Biochemist: The target is the bacterial epoxyqueuosine reductase QueH.

Target sequence: MTGETAPRRRVLLHVCCAPCGTHSADVLRRDWDVTLFFSNSNIAPEAEYERRLTAARQLAAAAALPLVVDAYDHAAWLQAVRGLEDEPERGRRCESCFAFSLGRAAAYAREHGFEAFTTTLTISPHKSSPTLFRIGESLGGFLAMDFKKQDGFRRSVEASRRLGLYRQDSCGCEFSRRPPPGGSPGRPAR

Starting binder: MTYSEFYKAFNDLAYNSDLSDKDLDKIYIKMYKKFAKENGLKVDEFFKEDESYAEIYEKILKE

Computed backbone of the complex, before any changes:
Amino acid sequence: MTGETAPRRRVLLHVCCAPCGTHSADVLRRDWDVTLFFSNSNIAPEAEYERRLTAARQLAAAAALPLVVDAYDHAAWLQAVRGLEDEPERGRRCESCFAFSLGRAAAYAREHGFEAFTTTLTISPHKSSPTLFRIGESLGGFLAMDFKKQDGFRRSVEASRRLGLYRQDSCGCEFSRRPPPGGSPGRPAR
Amino acid sequence: MTYSEFYKAFNDLAYNSDLSDKDLDKIYIKMYKKFAKENGLKVDEFFKEDESYAEIYEKILKE
Repeated sequence: MTGETAPRRRVLLHVCCAPCGTHSADVLRRDWDVTLFFSNSNIAPEAEYERRLTAARQLAAAAALPLVVDAYDHAAWLQAVRGLEDEPERGRRCESCFAFSLGRAAAYAREHGFEAFTTTLTISPHKSSPTLFRIGESLGGFLAMDFKKQDGFRRSVEASRRLGLYRQDSCGCEFSRRPPPGGSPGRPAR
Repeated sequence: MTYSEFYKAFNDLAYNSDLSDKDLDKIYIKMYKKFAKENGLKVDEFFKEDESYAEIYEKILKE
């Protein structure tokens, strides 16, 4: 059934985590030659980065898709979000975080002749697709795909369970695991 | 609760259920409103602008 008689256009799919990449890659591969791109310098500590990378390799193997692993440079990411450490989730720090990863994907796609790039981040109910579209479109070459559509998140959960993929408990940066600034001071632990 | 505890609680629910995305979106918005209130945070208005959430978010706000 799969006719490979003509080359397909190539798309670079930024993978924030393996579960997010399951359904997203399946949607894209209908019309594109998909290459997975793991570029997540926001993840800390490095042991957690390695766990998520291992899961991304499992995804790539199960999907029979090529995987490019970007350099891990958490120090560069920390500089990119300097001064934003105390911003609330879904605020300015998270926007800078998206810009860092999507900027890496855009540059790689341009340098290596990909017709487009996109991101698995839009599948997450914790992420704003309009925000990700704005940032991605500012970089050039962005394919605006909202992977949440048509039960996309449910489908990614089902696929990740079937494949036994590591499921993360946080978006990945150390600041996402802190209480928000200005929380109820003096509230006793329960 | 912390944001990471909210994140994990929702993801655990989603992972351990057969709920559709429509039902999970309703739960997400309700859980997020509770989290925001407990932490003195304003409700995130971008849910109203996201095509995946807009109709459901308006309905839940009126309930």

All structures and changes in binding discussed here are computed, and none has been checked by experiment.

The first trial is Y53F. What does the binder's Tyr53 touch?

Structural biologist: It lies against target Pro125 and Lys148 and hydrogen-bonds to the Pro125 backbone. With the swap, the binder is predicted to bind more weakly. It shifts on the target, and Phe53 finds no lasting contact, suggesting that the hydroxyl helps hold this loop in place.

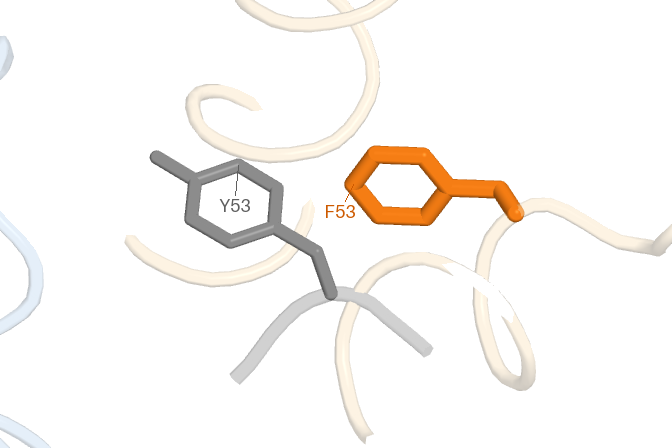
The Y53F site, with the old side chain gray and the new one orange; target residues, blue in close-ups, are too distant to appear. These views use one predicted model apiece and draw its polar contacts as dashes; a bond that most other predictions lack is treated as absent in the text.

Biochemist: What about K42Y?

Structural biologist: Binder Lys42 sits in a loop with no consistent target contact. The variant is predicted to bind much more weakly. It cannot be placed reliably on the target, and the contacts do not explain why.

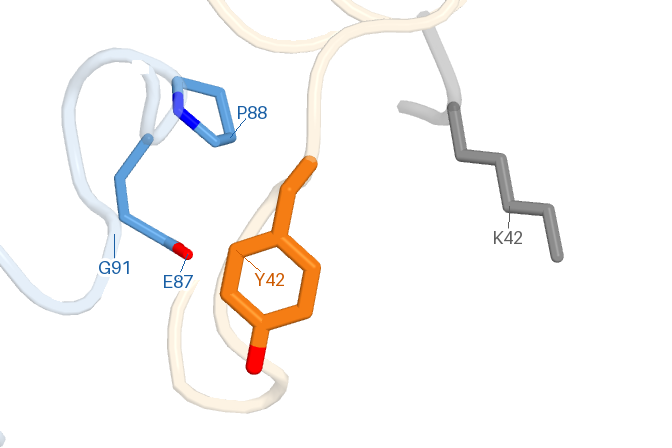
K42Y, shown with target Glu87, Pro88 and Gly91.

Biochemist: And Y28Q, in the second helix?

Structural biologist: Binder Tyr28 hydrogen-bonds to target Arg90 and His126 and rests against Pro125 and His126. This design is predicted to bind more tightly and becomes the parent sequence for further swaps. Gln28 keeps the Arg90 bond and Pro125 contact, gives up His126, and adds a hydrogen bond to the Pro125 backbone. A slimmer, flexible amide may reach that backbone more easily than a rigid ring.

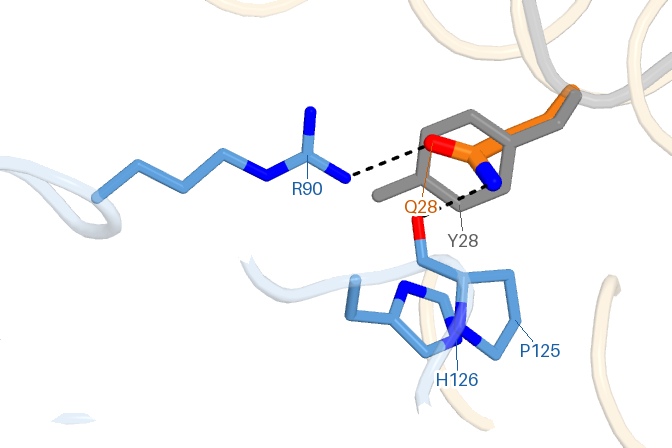
Y28Q, with target Arg90, Pro125 and His126.

Biochemist: How does Y53F fare with Gln28 present?

Structural biologist: Here binder Tyr53 bonds to the target's Pro125 backbone and leans on Lys148. The variant is predicted to bind far more weakly than the parent sequence. The binder moves, and Phe53 only grazes Pro125. Again, the hydroxyl appears to act as a tether.

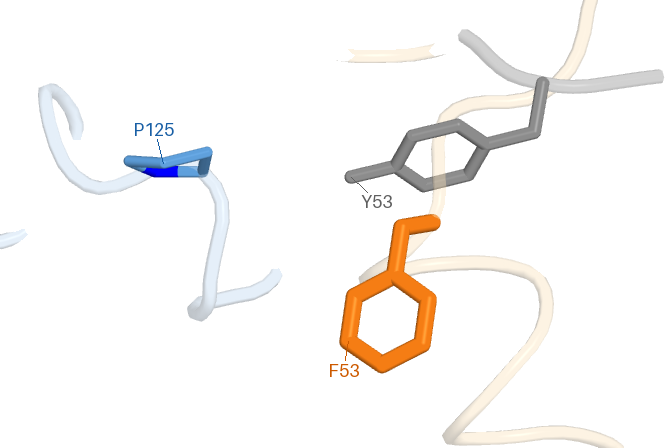
Y53F, with target Pro125.

Biochemist: And K42Y on this parent sequence?

Structural biologist: Binder Lys42 still has no regular partner on the target. The design is predicted to bind much more weakly. Tyr42 finds no partner either, while binder Tyr32 loses target Arg90 and binder Phe46 loses target Ser128. The swap may act indirectly, by disturbing the flanking helices.

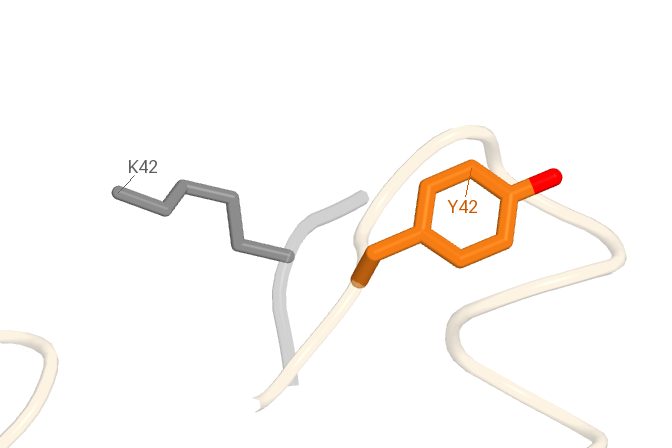
The K42Y site, with no target residue near enough to draw.

Biochemist: What happens with S20P/V43D?

Structural biologist: Both are binder loop positions: Ser20 just brushes target Asp151, and Val43 makes no sustained contact. The pair is predicted to bind far more weakly. No dependable bound arrangement emerges, and this trial alone cannot separate the swaps.

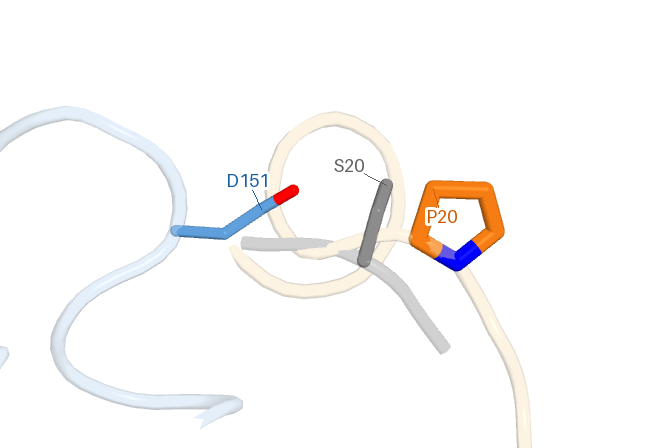
S20P from the S20P/V43D pair, with target Asp151.

Biochemist: What does S20P do alone?

Structural biologist: It replaces the serine that brushes target Asp151, and the binder is predicted to bind much more weakly, with its placement uncertain. Proline restricts the backbone and removes both the amide hydrogen and the serine hydroxyl. That could disturb the entry to the second helix, where binder Asp21 meets the target's backbone.

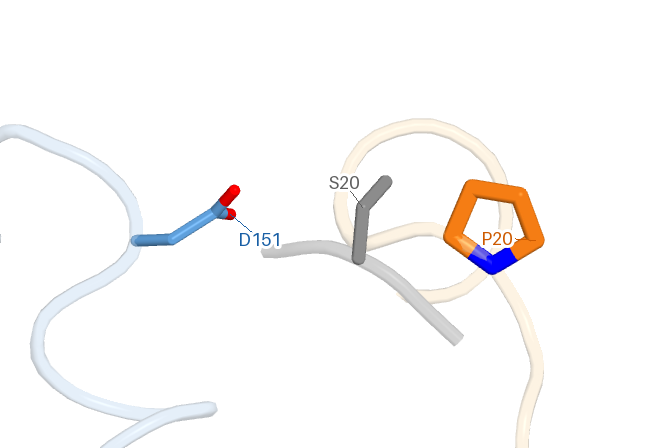
S20P, with target Asp151.

Biochemist: And combined as S20P/Y53F?

Structural biologist: Binder Ser20 skims target Asp151, while Tyr53 engages target Pro125 and Lys148. This combination is predicted to bind far more weakly. It yields no trustworthy complex, consistent with each swap being unfavorable separately on this parent sequence.

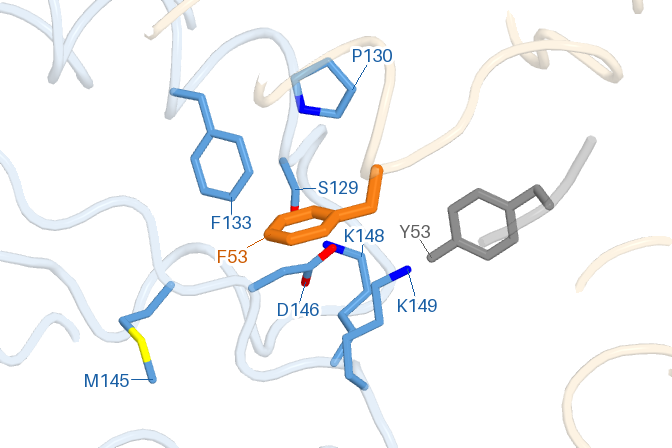
Y53F from S20P/Y53F, with target residues including Pro130, Asp146 and Lys148.

Biochemist: How about S20P/D25N?

Structural biologist: Binder Ser20 has its glancing contact with target Asp151, and Asp25, in the second helix, has no stable one. The variant is predicted to bind much more weakly. A complex is modelled, but neither new residue holds onto the target. Removing the charge at position 25 apparently does not compensate for proline.

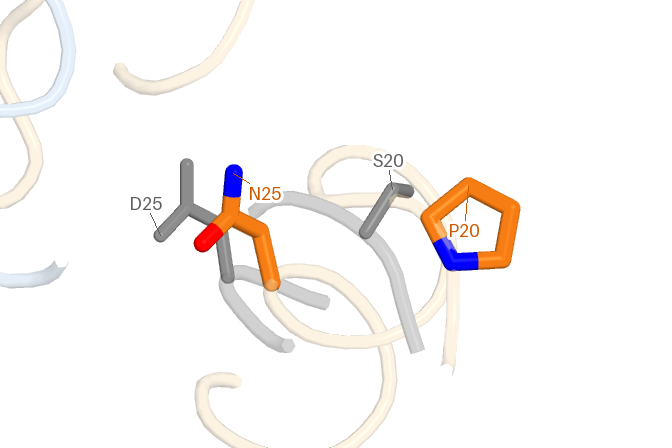
S20P/D25N, with no target residue close enough to show.

Biochemist: What about V43D by itself?

Structural biologist: Binder Val43 has no lasting target contact. The variant is predicted to bind about as tightly as the parent sequence, which stays unchanged. Asp43 also lacks a partner. This tolerance points to proline as the main problem in S20P/V43D.

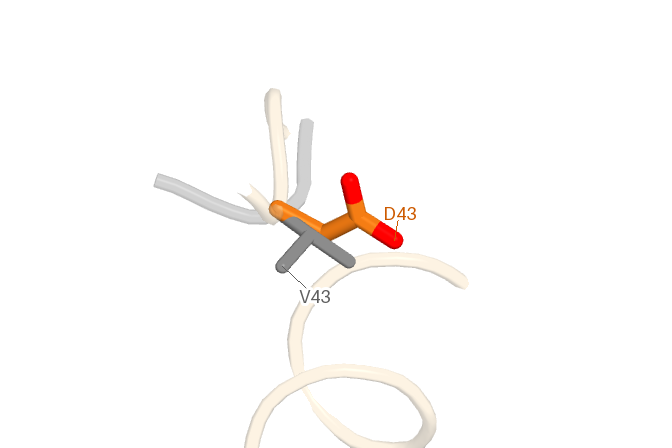
The V43D site, with no target residue in drawing range.

Biochemist: What comes of E45S/Y53F?

Structural biologist: Binder Glu45, in the third helix, makes no persistent contact, whereas Tyr53 meets target Pro125 and Lys148. The design is predicted to bind far more weakly and has no reliable placement. Y53F alone is already costly here, so the part played by Ser45 is unclear.

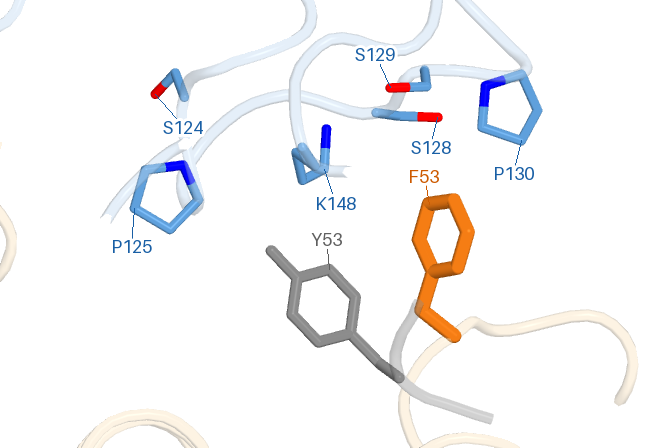
Y53F from E45S/Y53F, with target residues including Pro125, Ser128 and Lys148.

Biochemist: And D21W/K42E?

Structural biologist: Binder Asp21 nestles against target Asp151, Phe153 and Arg154 and hydrogen-bonds to the backbone of Gly152, Phe153 and Arg154. Binder Lys42 has no regular partner. With both swaps, the binder is predicted to bind much more weakly, and its position is unresolved. A small carboxylate can accept bonds from backbone amides as bulky tryptophan cannot. That is a plausible cause, though Glu42 may contribute.

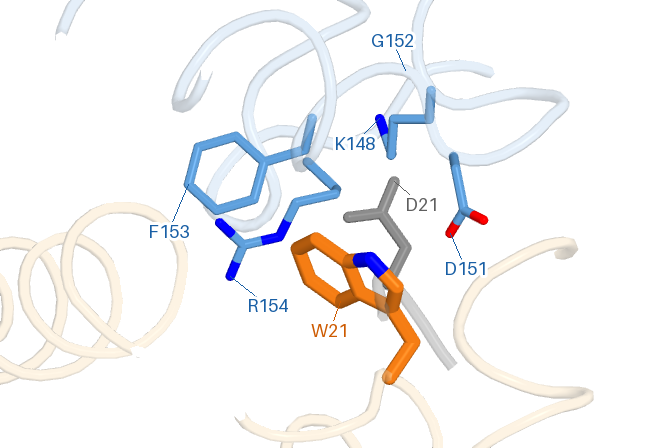
D21W, with target Lys148, Asp151, Gly152, Phe153 and Arg154.

Biochemist: What about K33L/Y53F?

Structural biologist: Binder Lys33, in the second helix, has no consistent target contact; Tyr53 bonds to the target's Pro125 backbone and touches Lys148. This pair is predicted to bind more tightly, so both swaps join Y28Q in the parent sequence. Phe53 rests against Pro125 and Lys148 without the hydrogen bond, while Leu33 has no target partner. Since Y53F alone is unfavorable on the same background, Leu33 seems to make the difference. It might stabilize the helix or the binder's core, but the contacts do not show how, and K33L is not tried alone.

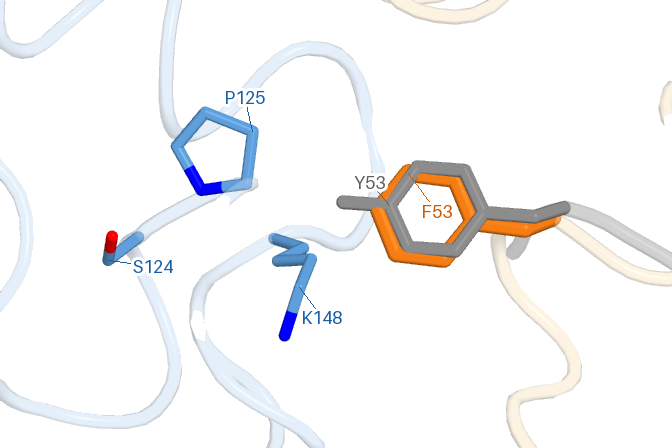
Y53F from K33L/Y53F, with target Ser124, Pro125 and Lys148.

Biochemist: How does E51D compare?

Structural biologist: Binder Glu51, in a loop, forms a salt bridge with target Lys149. Predicted binding is essentially unchanged, and the swap is not kept. Asp51 preserves the bridge, although it sits near the like charge of target Asp146. Either acid seems able to serve here.

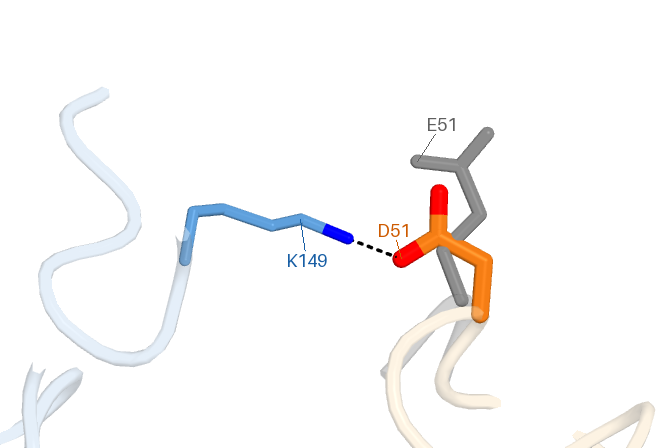
E51D, with target Lys149.

Biochemist: And Y7M/F46Y?

Structural biologist: In the binder's first helix, Tyr7 contacts target His126, Asp169 and Ser170. In its third, Phe46 lies against target Arg90, His126, Lys127 and Ser128. The variant is predicted to bind far more weakly. Tyr46 keeps those neighbors and adds hydrogen bonds to the target backbone at Pro125 and Lys127, but Met7 retains only His126, and binder Lys8 loses its salt bridge to target Asp169. Losses around Asp169 may outweigh the new bonds, though neither swap is isolated.

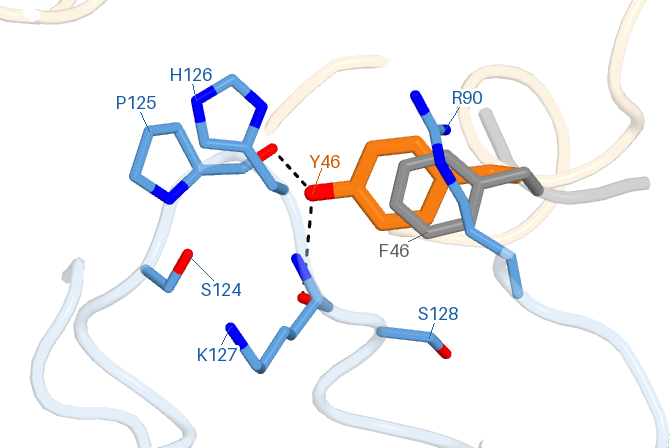
F46Y, with target Arg90 and the stretch from Ser124 to Ser128.

Biochemist: What does F10K do?

Structural biologist: Binder Phe10, in the first helix, sits against target Pro125, His126 and Phe153. With lysine there, the design is predicted to bind much more weakly, and no convincing complex forms in the model. Those target rings probably favor an aromatic partner over a charged group that is costly to bury.

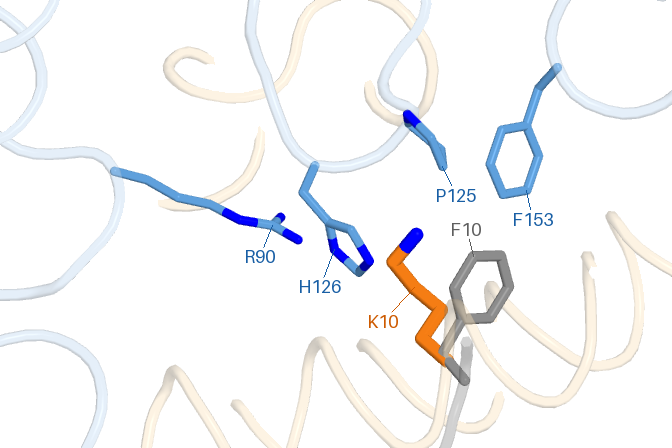
F10K, with target Arg90, Pro125, His126 and Phe153.

Biochemist: How about L24K/L41G?

Structural biologist: Binder Leu24, in the second helix, touches target Phe153, while loop residue Leu41 has no sustained target contact. The pair is predicted to bind far more weakly, with no clear docking position. Lysine may spoil a nonpolar contact, and glycine may loosen the fold; either could be responsible.

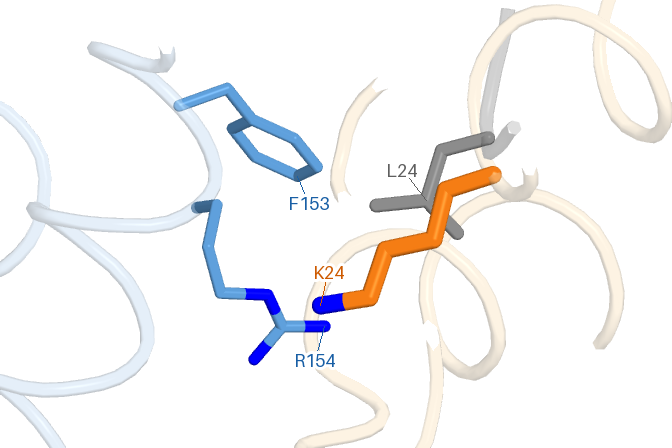
L24K, with target Phe153 and Arg154.

Biochemist: And S4D/Y32I?

Structural biologist: Ser4, in the binder's first helix, touches target Arg177, and Tyr32, in its second, leans on target Arg90. This variant is predicted to bind much more weakly and cannot be positioned with confidence. Isoleucine lacks a flat face to lay against arginine, and aspartate adds charge near target Glu89, but their effects cannot be separated.

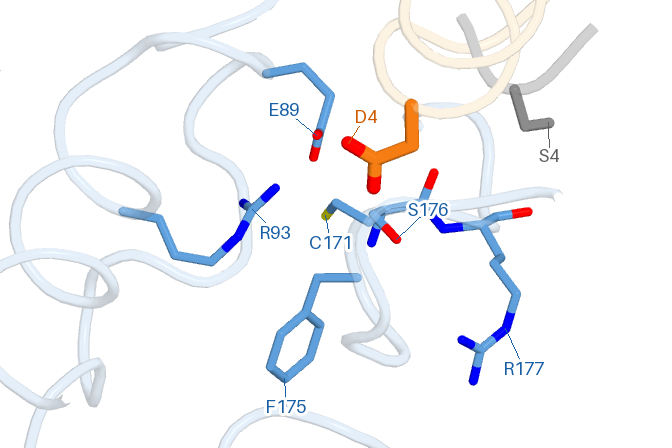
S4D, with target residues including Glu89, Ser176 and Arg177.

Biochemist: Which design comes out best overall?

Structural biologist: The one carrying Y28Q/K33L/Y53F. It is predicted to bind much more tightly than the starting binder, with a confidently modelled interface.

Final binder: MTYSEFYKAFNDLAYNSDLSDKDLDKIQIKMYLKFAKENGLKVDEFFKEDESFAEIYEKILKE

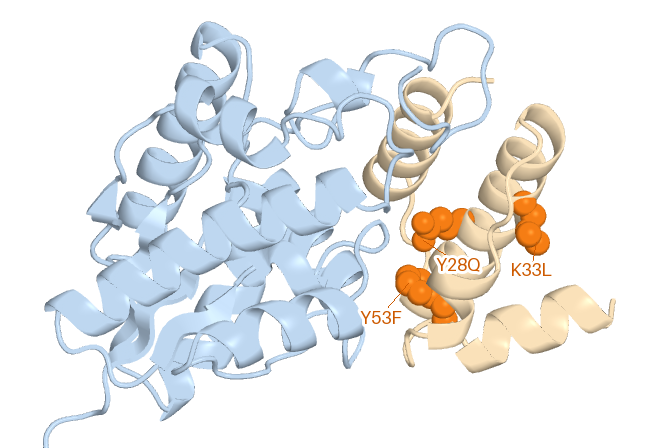
The whole final complex, with the target pale blue, the binder pale orange and the side chains that differ from the start as orange spheres.

Biochemist: So what does this target want from a binder?

Structural biologist: The predictions favor a nonpolar center, with binder Phe10 against target Pro125, His126 and Phe153, and binder Leu24 also on Phe153. Aromatic side chains surround it: binder Tyr7 on target His126 and Asp169, Tyr32 on target Arg90, and Phe46 along the target's His126 to Ser128 loop.

They also favor polar groups that reach the target's backbone, namely glutamine at binder position 28 for Pro125 and aspartate at 21 for Gly152 through Arg154. Complementary charges complete the interface, pairing binder Lys8, Asp18, Asp50 and Glu51 with target Asp169, Arg161, Lys148 and Lys149, respectively. At binder position 53, phenylalanine is favored only alongside Leu33; in the other backgrounds tried, designs keeping tyrosine do better.

The predictions argue against lysine at binder position 10, proline at 20 and tyrosine at 42, so even loops with little target contact deserve care. Replacing binder Tyr7, Asp21, Leu24 or Tyr32 also looks risky, although that evidence comes only from paired swaps.